Mutating a minibinder against a bacterial epimerase/dehydratase

The target is a bacterial NAD-dependent epimerase/dehydratase family protein, possibly a single domain of it.

Target sequence: MSRILVTGATGKLGKTVIETLLKKMPANQIVALVRDEAKAADFKAKGVDIRFGDYDDRSSLDRAMQGAEKVLLISGGNAKNGLEQHQNVVDAAKQAGVKCMAYTSRCLKDRNTLGL

Starting binder: SFPPLIAFDNEDSDRGVLIIYDFEKNRANIYVFDVDENGEARLIAYKMLSGPGADRVLAAVASSHDEFSEDAVRSFF

Folding the sequences together gives this model.
Amino acid sequence: MSRILVTGATGKLGKTVIETLLKKMPANQIVALVRDEAKAADFKAKGVDIRFGDYDDRSSLDRAMQGAEKVLLISGGNAKNGLEQHQNVVDAAKQAGVKCMAYTSRCLKDRNTLGL
Amino acid sequence: SFPPLIAFDNEDSDRGVLIIYDFEKNRANIYVFDVDENGEARLIAYKMLSGPGADRVLAAVASSHDEFSEDAVRSFF
Repeated sequence: MSRILVTGATGKLGKTVIETLLKKMPANQIVALVRDEAKAADFKAKGVDIRFGDYDDRSSLDRAMQGAEKVLLISGGNAKNGLEQHQNVVDAAKQAGVKCMAYTSRCLKDRNTLGL
Repeated sequence: SFPPLIAFDNEDSDRGVLIIYDFEKNRANIYVFDVDENGEARLIAYKMLSGPGADRVLAAVASSHDEFSEDAVRSFF
């Protein structure tokens, strides 16, 4: 049984991802990482595993990652110390024995198209 | 691996990146998409890296705090 942890779960993209996953797999295989559990009440009612995680609090991430096999890291915008926040997520995933991490972000086009 | 579930919410055609890193194999798969106004994604570039190349990709993800520029993504290819 594969558990997928989704960061940024209450953001627009994160909600869309979780809604899509619910169409394809059991709710109890989905972990929603959130800063405010109240904002995930709809997902909790559907059976999604809601876990608290603060990107600046490494221990909260270590607890949230327990039992996760896959992690989707959604790029988060206005983080205080954004570099450190993503580092903590990657490190917590490694420590927990996560097998696979997916990262998704918009790619700014203002520098030139990628060779096509 | 992950289901093909990634979507980008945008009102116009836009570009996104998906990186899938396998910790056991030390392997990174990099997908670059254009997303049209209907939300349909078209793959425009793909690269697989392993070993030191995959290490660089994971380090870039870990150190990121914002969106990747096209130059940063191109550096993986």

All structures and binding effects here are computed, so however reasonable they seem, they are predictions and not measurements.

1. What happens to binding of the target when the starting binder carries R15Y? Result: Predicted binding improves. Position 15, in the binder's first strand, keeps its backbone hydrogen bond to target C107 and its packing against C107 and K109. Tyrosine also reaches target L114, and binder D34 gains a salt bridge to K109. A neutral ring plausibly suits this partly hydrophobic site better than a positive charge next to a lysine. This design becomes the parent, the best so far, on which further mutations are made.

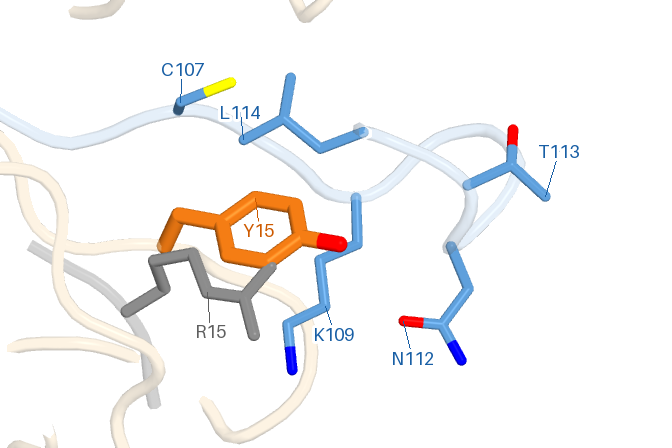
R15Y beside target C107, K109 and L114, with the old side chain gray, the new one orange and target residues blue. Throughout, dashed lines are the polar contacts of just the one model drawn; the discussion ignores those that don't recur across predictions.

2. Determine whether binding rises after F2H+E24A+A45S+A62K. Result: No, it is predicted to fall, and the parent stays. Near the binder's N-terminus, F2 rests against target L72, C100 and A102, whereas the more polar histidine finds no lasting contact. Binder A24 largely lets go of target K99, while S45 still meets target L116. In the binder's first helix, K62 adds a salt bridge to target D91. The lost packing may outweigh that gain, though no mutation is tested alone.

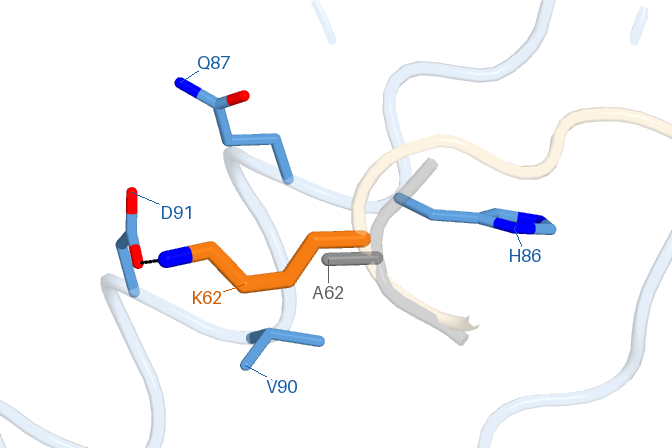
A62K with target H86, Q87, V90 and D91.

3. Would ordering S13D give me a better binder than I have now? Result: No, a predicted equivalent, so the parent is kept. In the loop before the binder's first strand, serine and aspartate both only graze target K109. A negative charge near a lysine looks attractive, but no salt bridge forms.

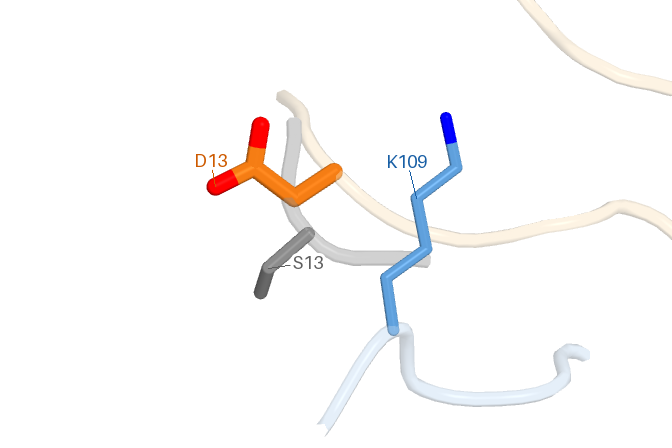
S13D with target K109.

4. What happens to binding when the binder carries V17N+I19M+V32W+F68V? Result: Predicted binding deteriorates sharply, and the parent stands. In the binder's first strand, N17 trades the backbone pairing with target S105 for other hydrogen bonds, while M19 preserves the contacts with target Y103. In its second strand, W32 loses valine's contact with target L116. Replacing binder loop residue F68 with valine removes packing on Y103 and a backbone bond to target R106. A weaker hold on the target's strand is a likely cause, but the blame cannot be divided.

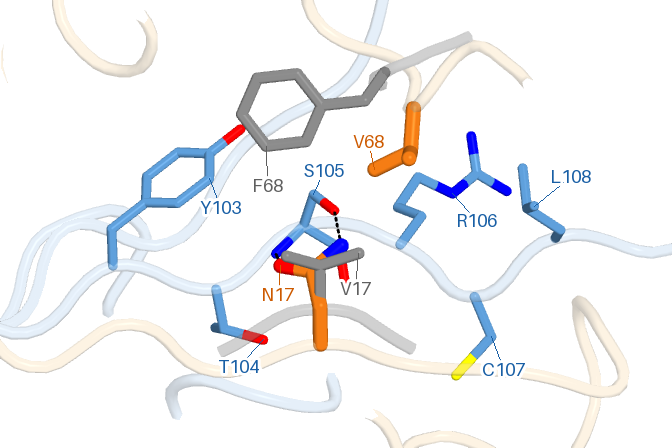
V17N and F68V along target residues Y103 to L108.

5. Determine whether binding rises after I6T+N10H+I19Y+I44L. Result: No, the computed binding falls, and the parent is retained. Binder positions 6, 10 and 44 have little contact before or after, and Y19 engages target Y103 much as isoleucine does. These local changes explain little. The cost may be indirect, since binder D14 and D34 lose their salt bridges to target R106 and K109, respectively.

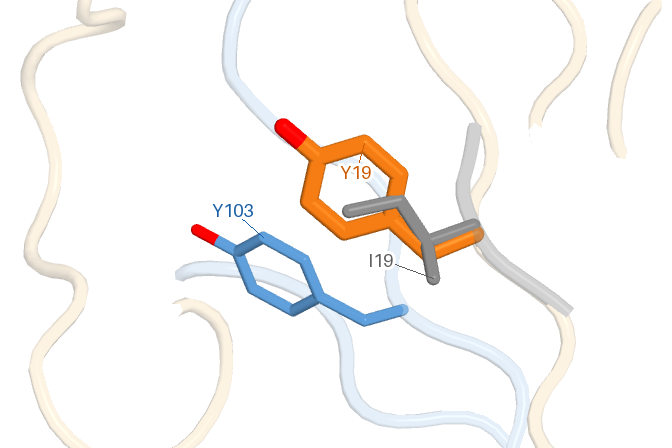
I19Y with target Y103.

6. Would ordering I6L+Y21M+D66G+F68L give me a better binder? Result: No, the prediction is for an equivalent one, so none is carried forward. Binder position 6 loses a faint contact, and M21 keeps its backbone bond to target M101 while adding packing there. The binder shifts on the target, with loop residues G66 and L68 forming backbone hydrogen bonds to target Y103. L68 still packs against that ring but lacks phenylalanine's bond to target R106. Gains and losses may cancel.

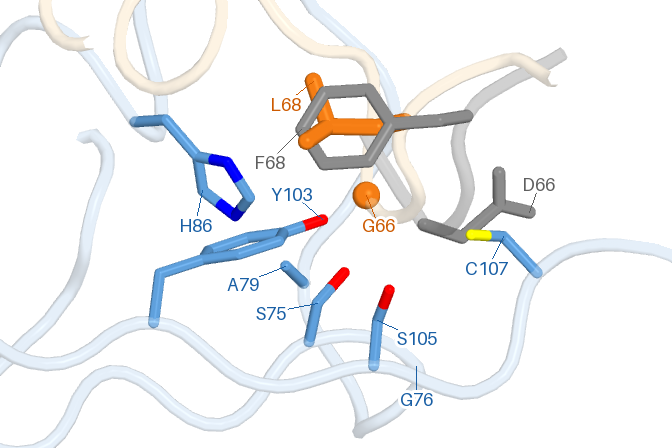
F68L and D66G near target S75, H86, Y103 and S105.

7. What happens to binding when the binder carries L5T+S13D+D14E+S64D? Result: Binding is predicted to improve, and this design becomes the parent. Binder T5 gives up leucine's packing on target V17 and T20. However, binder D13 and its neighbor D12 now make backbone hydrogen bonds to target K109. The longer E14 retains the salt bridge to target R106 and also reaches L108. In the loop after the binder's first helix, D64 keeps a backbone bond to target H86, and its carboxylate can accept hydrogen bonds from the hydroxyls of target Y103 and S105. S13D alone makes no difference in trial 3, so the gain presumably needs one or more of the others.

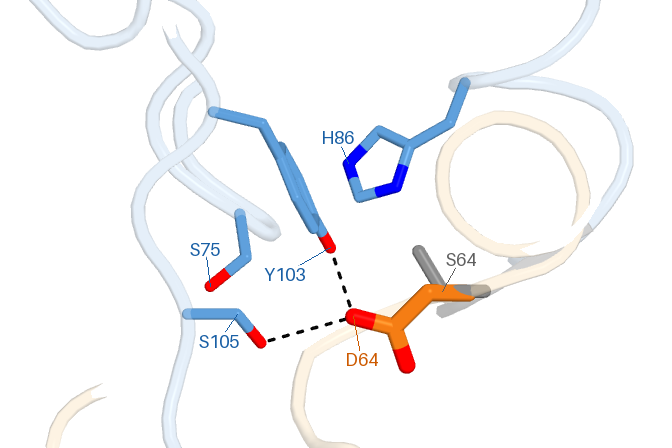
S64D among target S75, H86, Y103 and S105.

8. Determine whether binding rises after Y21L. Result: No, it stays flat in the prediction, and the parent is unchanged. Both residues pair the binder's first strand with target M101 through the backbone. That bond needs no particular side chain, which probably explains why the ring is dispensable.

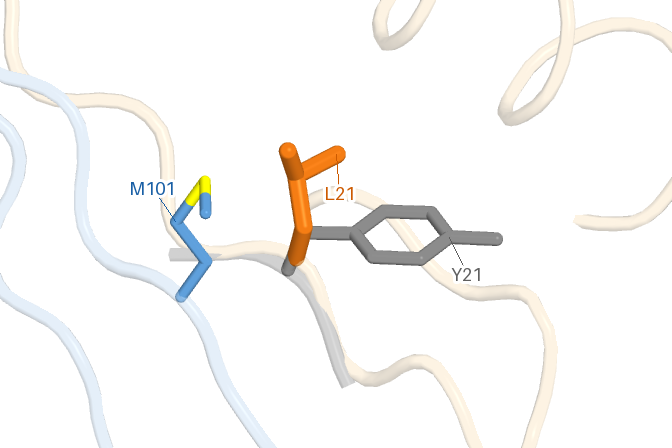
Y21L with target M101.

9. Would ordering D13S+E14D+D64S+H65L give me a better binder? Result: No, a much worse one is predicted, so the parent stays. The first three mutations reverse changes from trial 7. Binder positions 12 and 13 lose their backbone bonds to target K109, and position 64 loses its bond to target S105, although D14 still forms the salt bridge to target R106. Binder L65 packs on target L83 but lacks histidine's backbone bond to target G76. Loosening both binder loops at once may account for the large drop.

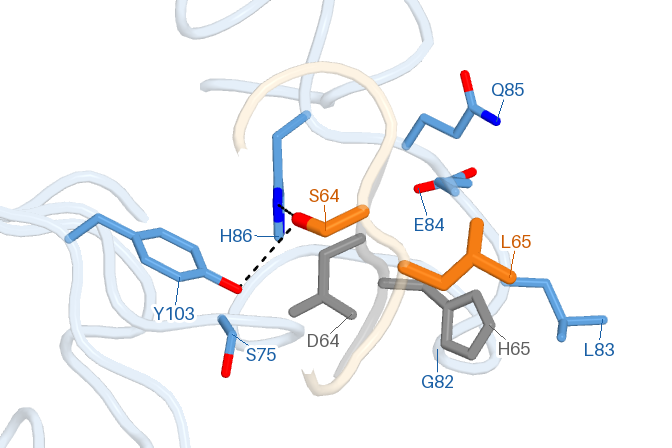
H65L and D64S near target S75, L83, H86 and Y103.

10. What happens to binding when the binder carries G16A? Result: Predicted binding stays level, and the mutation is not adopted. Glycine and alanine in this position of the binder's first strand both make only glancing contact with target S105. There seems to be room for a methyl group, but little for it to gain.

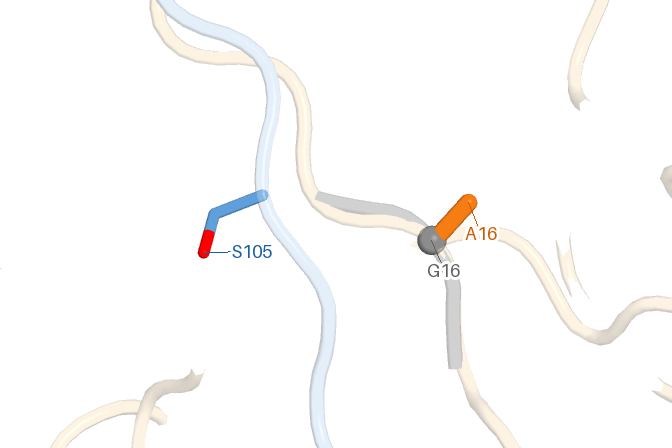
G16A with target S105.

11. Determine whether binding rises after Y15Q+D64I+D66S+E67W. Result: No, it is predicted to fall steeply, and the parent remains. Binder Q15 loses tyrosine's packing and its backbone bond to target C107. Binder I64 lies against target G82 and H86, but its hydrocarbon side chain cannot replace aspartate's hydrogen bonds to Y103 and S105. Binder position 66 remains marginal, and W67 gives up contact with target R106. The binder moves and its bonds to target K109 from positions 12 and 13 break, suggesting that important anchors are gone.

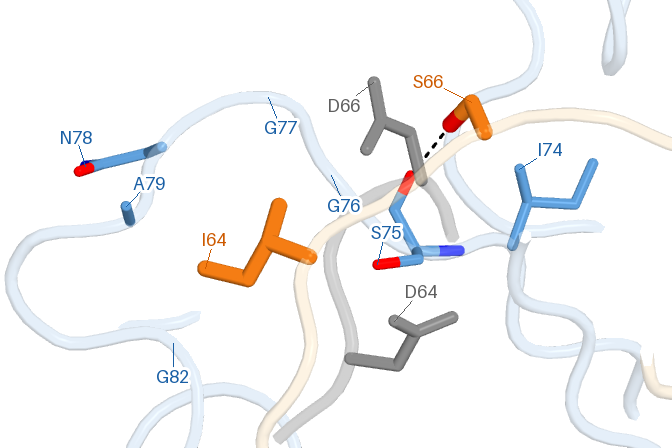
D64I and D66S near target I74 to A79 and G82, with the old binder laid onto the new pose.

12. Would ordering E14Q+L58M+S63L+E67L give me a better binder? Result: No, a worse binder by prediction, and the parent is kept. Binder Q14 still lies against target R106 and L108, but the neutral amide cannot form a salt bridge. Binder M58 preserves contact with target V90, L63 gains packing on target L83, and L67 spreads across target R106, C107 and L108. The extra hydrophobic contact may fail to repay the lost charge pair, though E14Q is not tested alone.

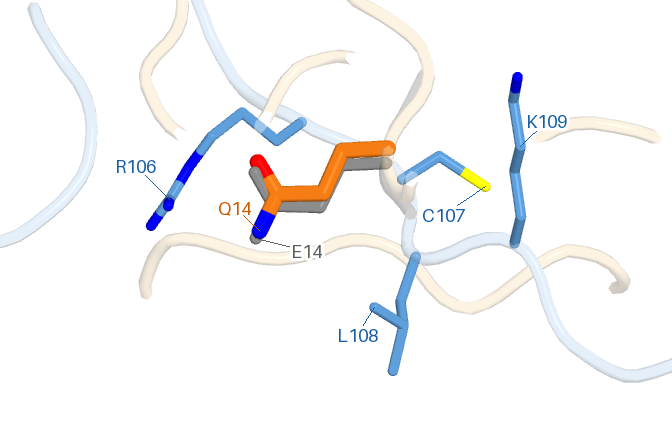
E14Q beside target R106, C107, L108 and K109.

13. What happens to binding when the binder carries Y15E+I20V+Y21L+S63R? Result: Computed binding deteriorates, so the parent holds. Binder E15 keeps the backbone bond to target C107 but no longer packs on C107, K109 or L114, and it forms no salt bridge with the lysine. Binder positions 20 and 63 stay peripheral, and Y21L is neutral by itself. The missing ring at 15 is thus a reasonable suspect, although binder D64 also loses its bond to target S105.

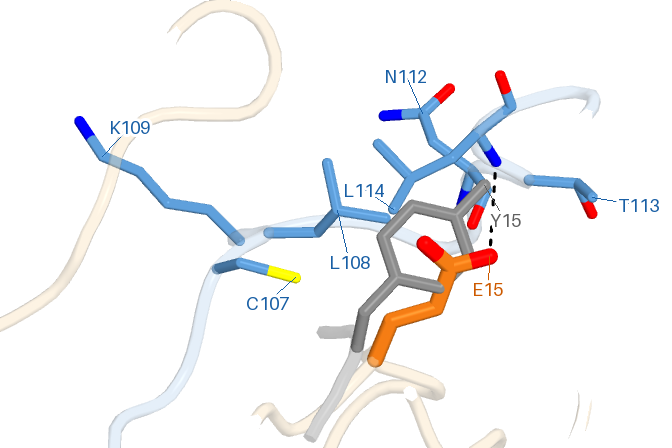
Y15E near target C107, K109 and L114.

14. Determine whether binding rises after D66G. Result: No, predicted binding stays flat, and the parent continues. Aspartate in this binder loop only brushes the target. With glycine, the backbones of binder positions 66 and 67 bond to target S105, and binder E67 forms a salt bridge with target R106. The cost of ordering a more flexible loop may offset these additions.

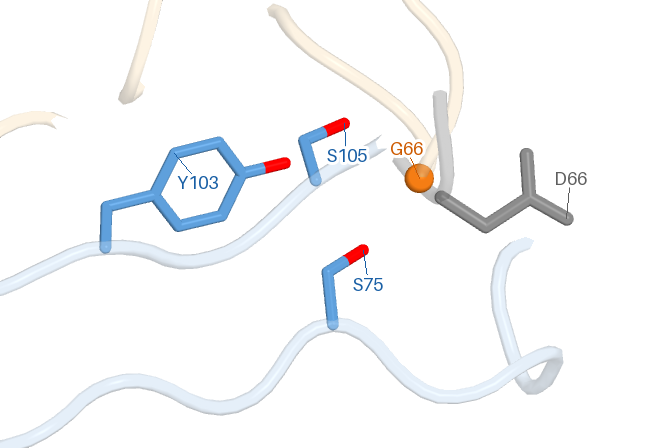
D66G with target S75, Y103 and S105.

15. Would ordering Y15R give me a better binder? Result: No, a worse one is expected, so tyrosine stays. Arginine keeps the backbone bond to target C107 and touches C107, K109 and even L114, so merely reaching L114 cannot explain trial 1. Nearby, binder D12 loses its bond to target K109, and binder V17 its packing on target R106. Together, the two trials suggest that a rigid, uncharged ring fits this site better than a flexible cation.

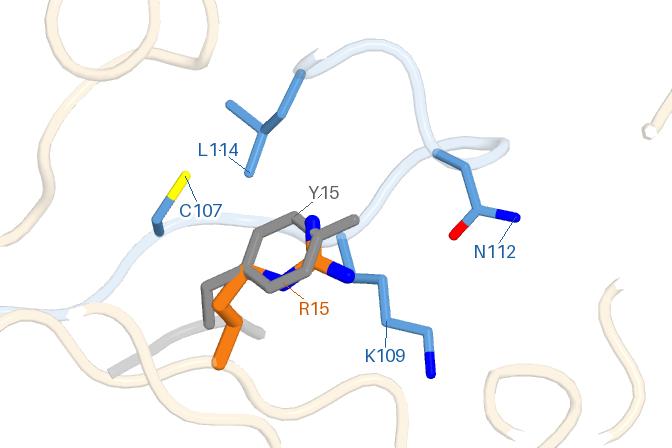
Y15R beside target C107, K109, N112 and L114.

16. What happens to binding when the binder carries V17F? Result: Modelled binding deteriorates, and the parent is retained. Phenylalanine preserves the backbone pairing with target S105 and widens the packing from target R106 to include Y103, S105 and C107. Yet binder D64 and F68 both lose their contacts with S105. The large ring may crowd the loop that approaches the same part of the target.

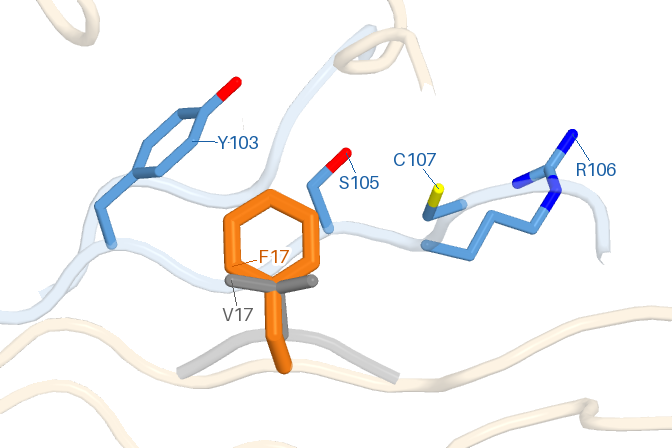
V17F among target Y103, S105, R106 and C107.

17. Determine whether binding rises after V17P. Result: No, the prediction shows a large fall, and valine stays. Proline has no backbone NH and fits poorly within a strand. Binder position 17 loses its pairing with target S105, which passes to binder G16, and binder D12 and D13 detach from target K109. The strand probably slips out of its preferred alignment.

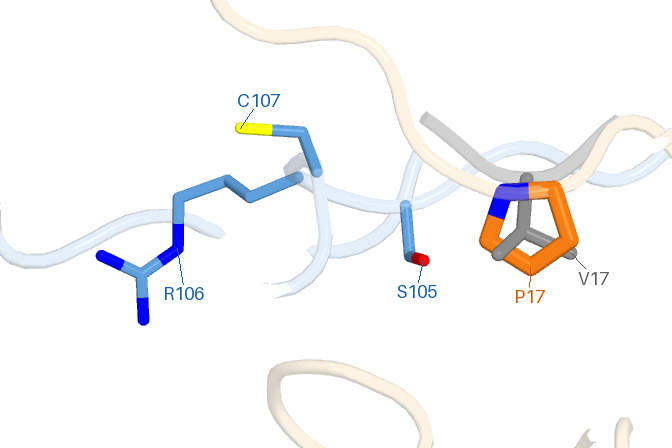
V17P with target S105, R106 and C107.

18. Would ordering E70N give me a better binder? Result: No, a predicted equivalent, leaving the parent in place. From the binder's second helix, E70 packs on target C107, D110 and L114 and bonds to the backbone of D110. The shorter asparagine loses that packing and bonds to the backbone of target L108 instead. The substitute bond may be enough to compensate.

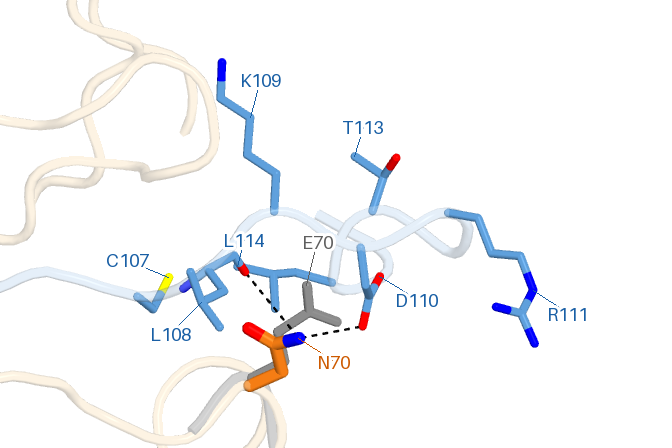
E70N near target C107, L108, D110 and L114.

19. What happens to binding when the binder carries N10L+D13P+L58F+E70D? Result: Predicted binding deteriorates severely, and the parent stands. No reliable bound arrangement emerges, so the new contacts are unknown. In the parent, binder N10 only skims target R106, D13 pairs with the backbone of target K109, L58 rests on target V90, and E70 reaches target D110. Proline could disrupt the pairing, phenylalanine could crowd the helix contact, and aspartate could fall short, but these remain guesses.

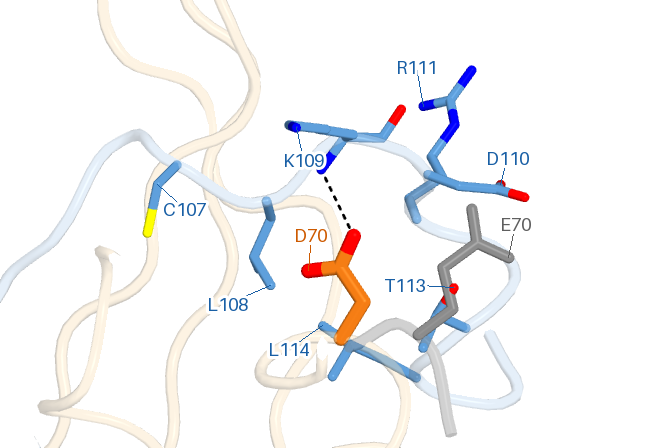
E70D with target C107 through R111, T113 and L114.

The best design overall comes from trial 7 and carries L5T+S13D+D14E+R15Y+S64D. It is predicted to bind far better than the starting binder, with a confidently modelled interface.

Final binder: SFPPTIAFDNEDDEYGVLIIYDFEKNRANIYVFDVDENGEARLIAYKMLSGPGADRVLAAVASDHDEFSEDAVRSFF

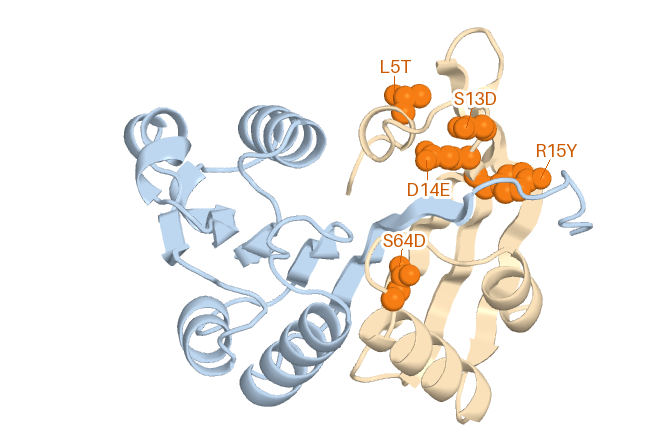
The whole final complex, with the target pale blue, the binder pale orange and side chains that differ from the start shown as orange spheres.

The predictions favor a binder that pairs its backbone along the target's strand and flanking loops, with binder positions 13, 15, 17, 19, 21 and 23 meeting target K109, C107, S105, Y103, M101 and K99, respectively. The clearest side-chain preferences are tyrosine at binder position 15, against target C107, K109 and L114, and compact valine at 17. Evidence from combined mutations also favors an acid at binder position 14 for target R106, aspartate at 64 for target Y103 and S105, and sizeable hydrophobic residues at 2, near target L72, and 68, on Y103. Binder F23, L58 and A62 add nonpolar packing on the target helix around V90 and K94, though their individual value is untested.

Binder positions 16, 21, 66 and 70 tolerate the single substitutions tried. The predictions advise against proline or a bulky ring at binder position 17, arginine and probably other flexible polar residues at 15, and trading the polar contacts of 14 and 64 for extra hydrophobic packing.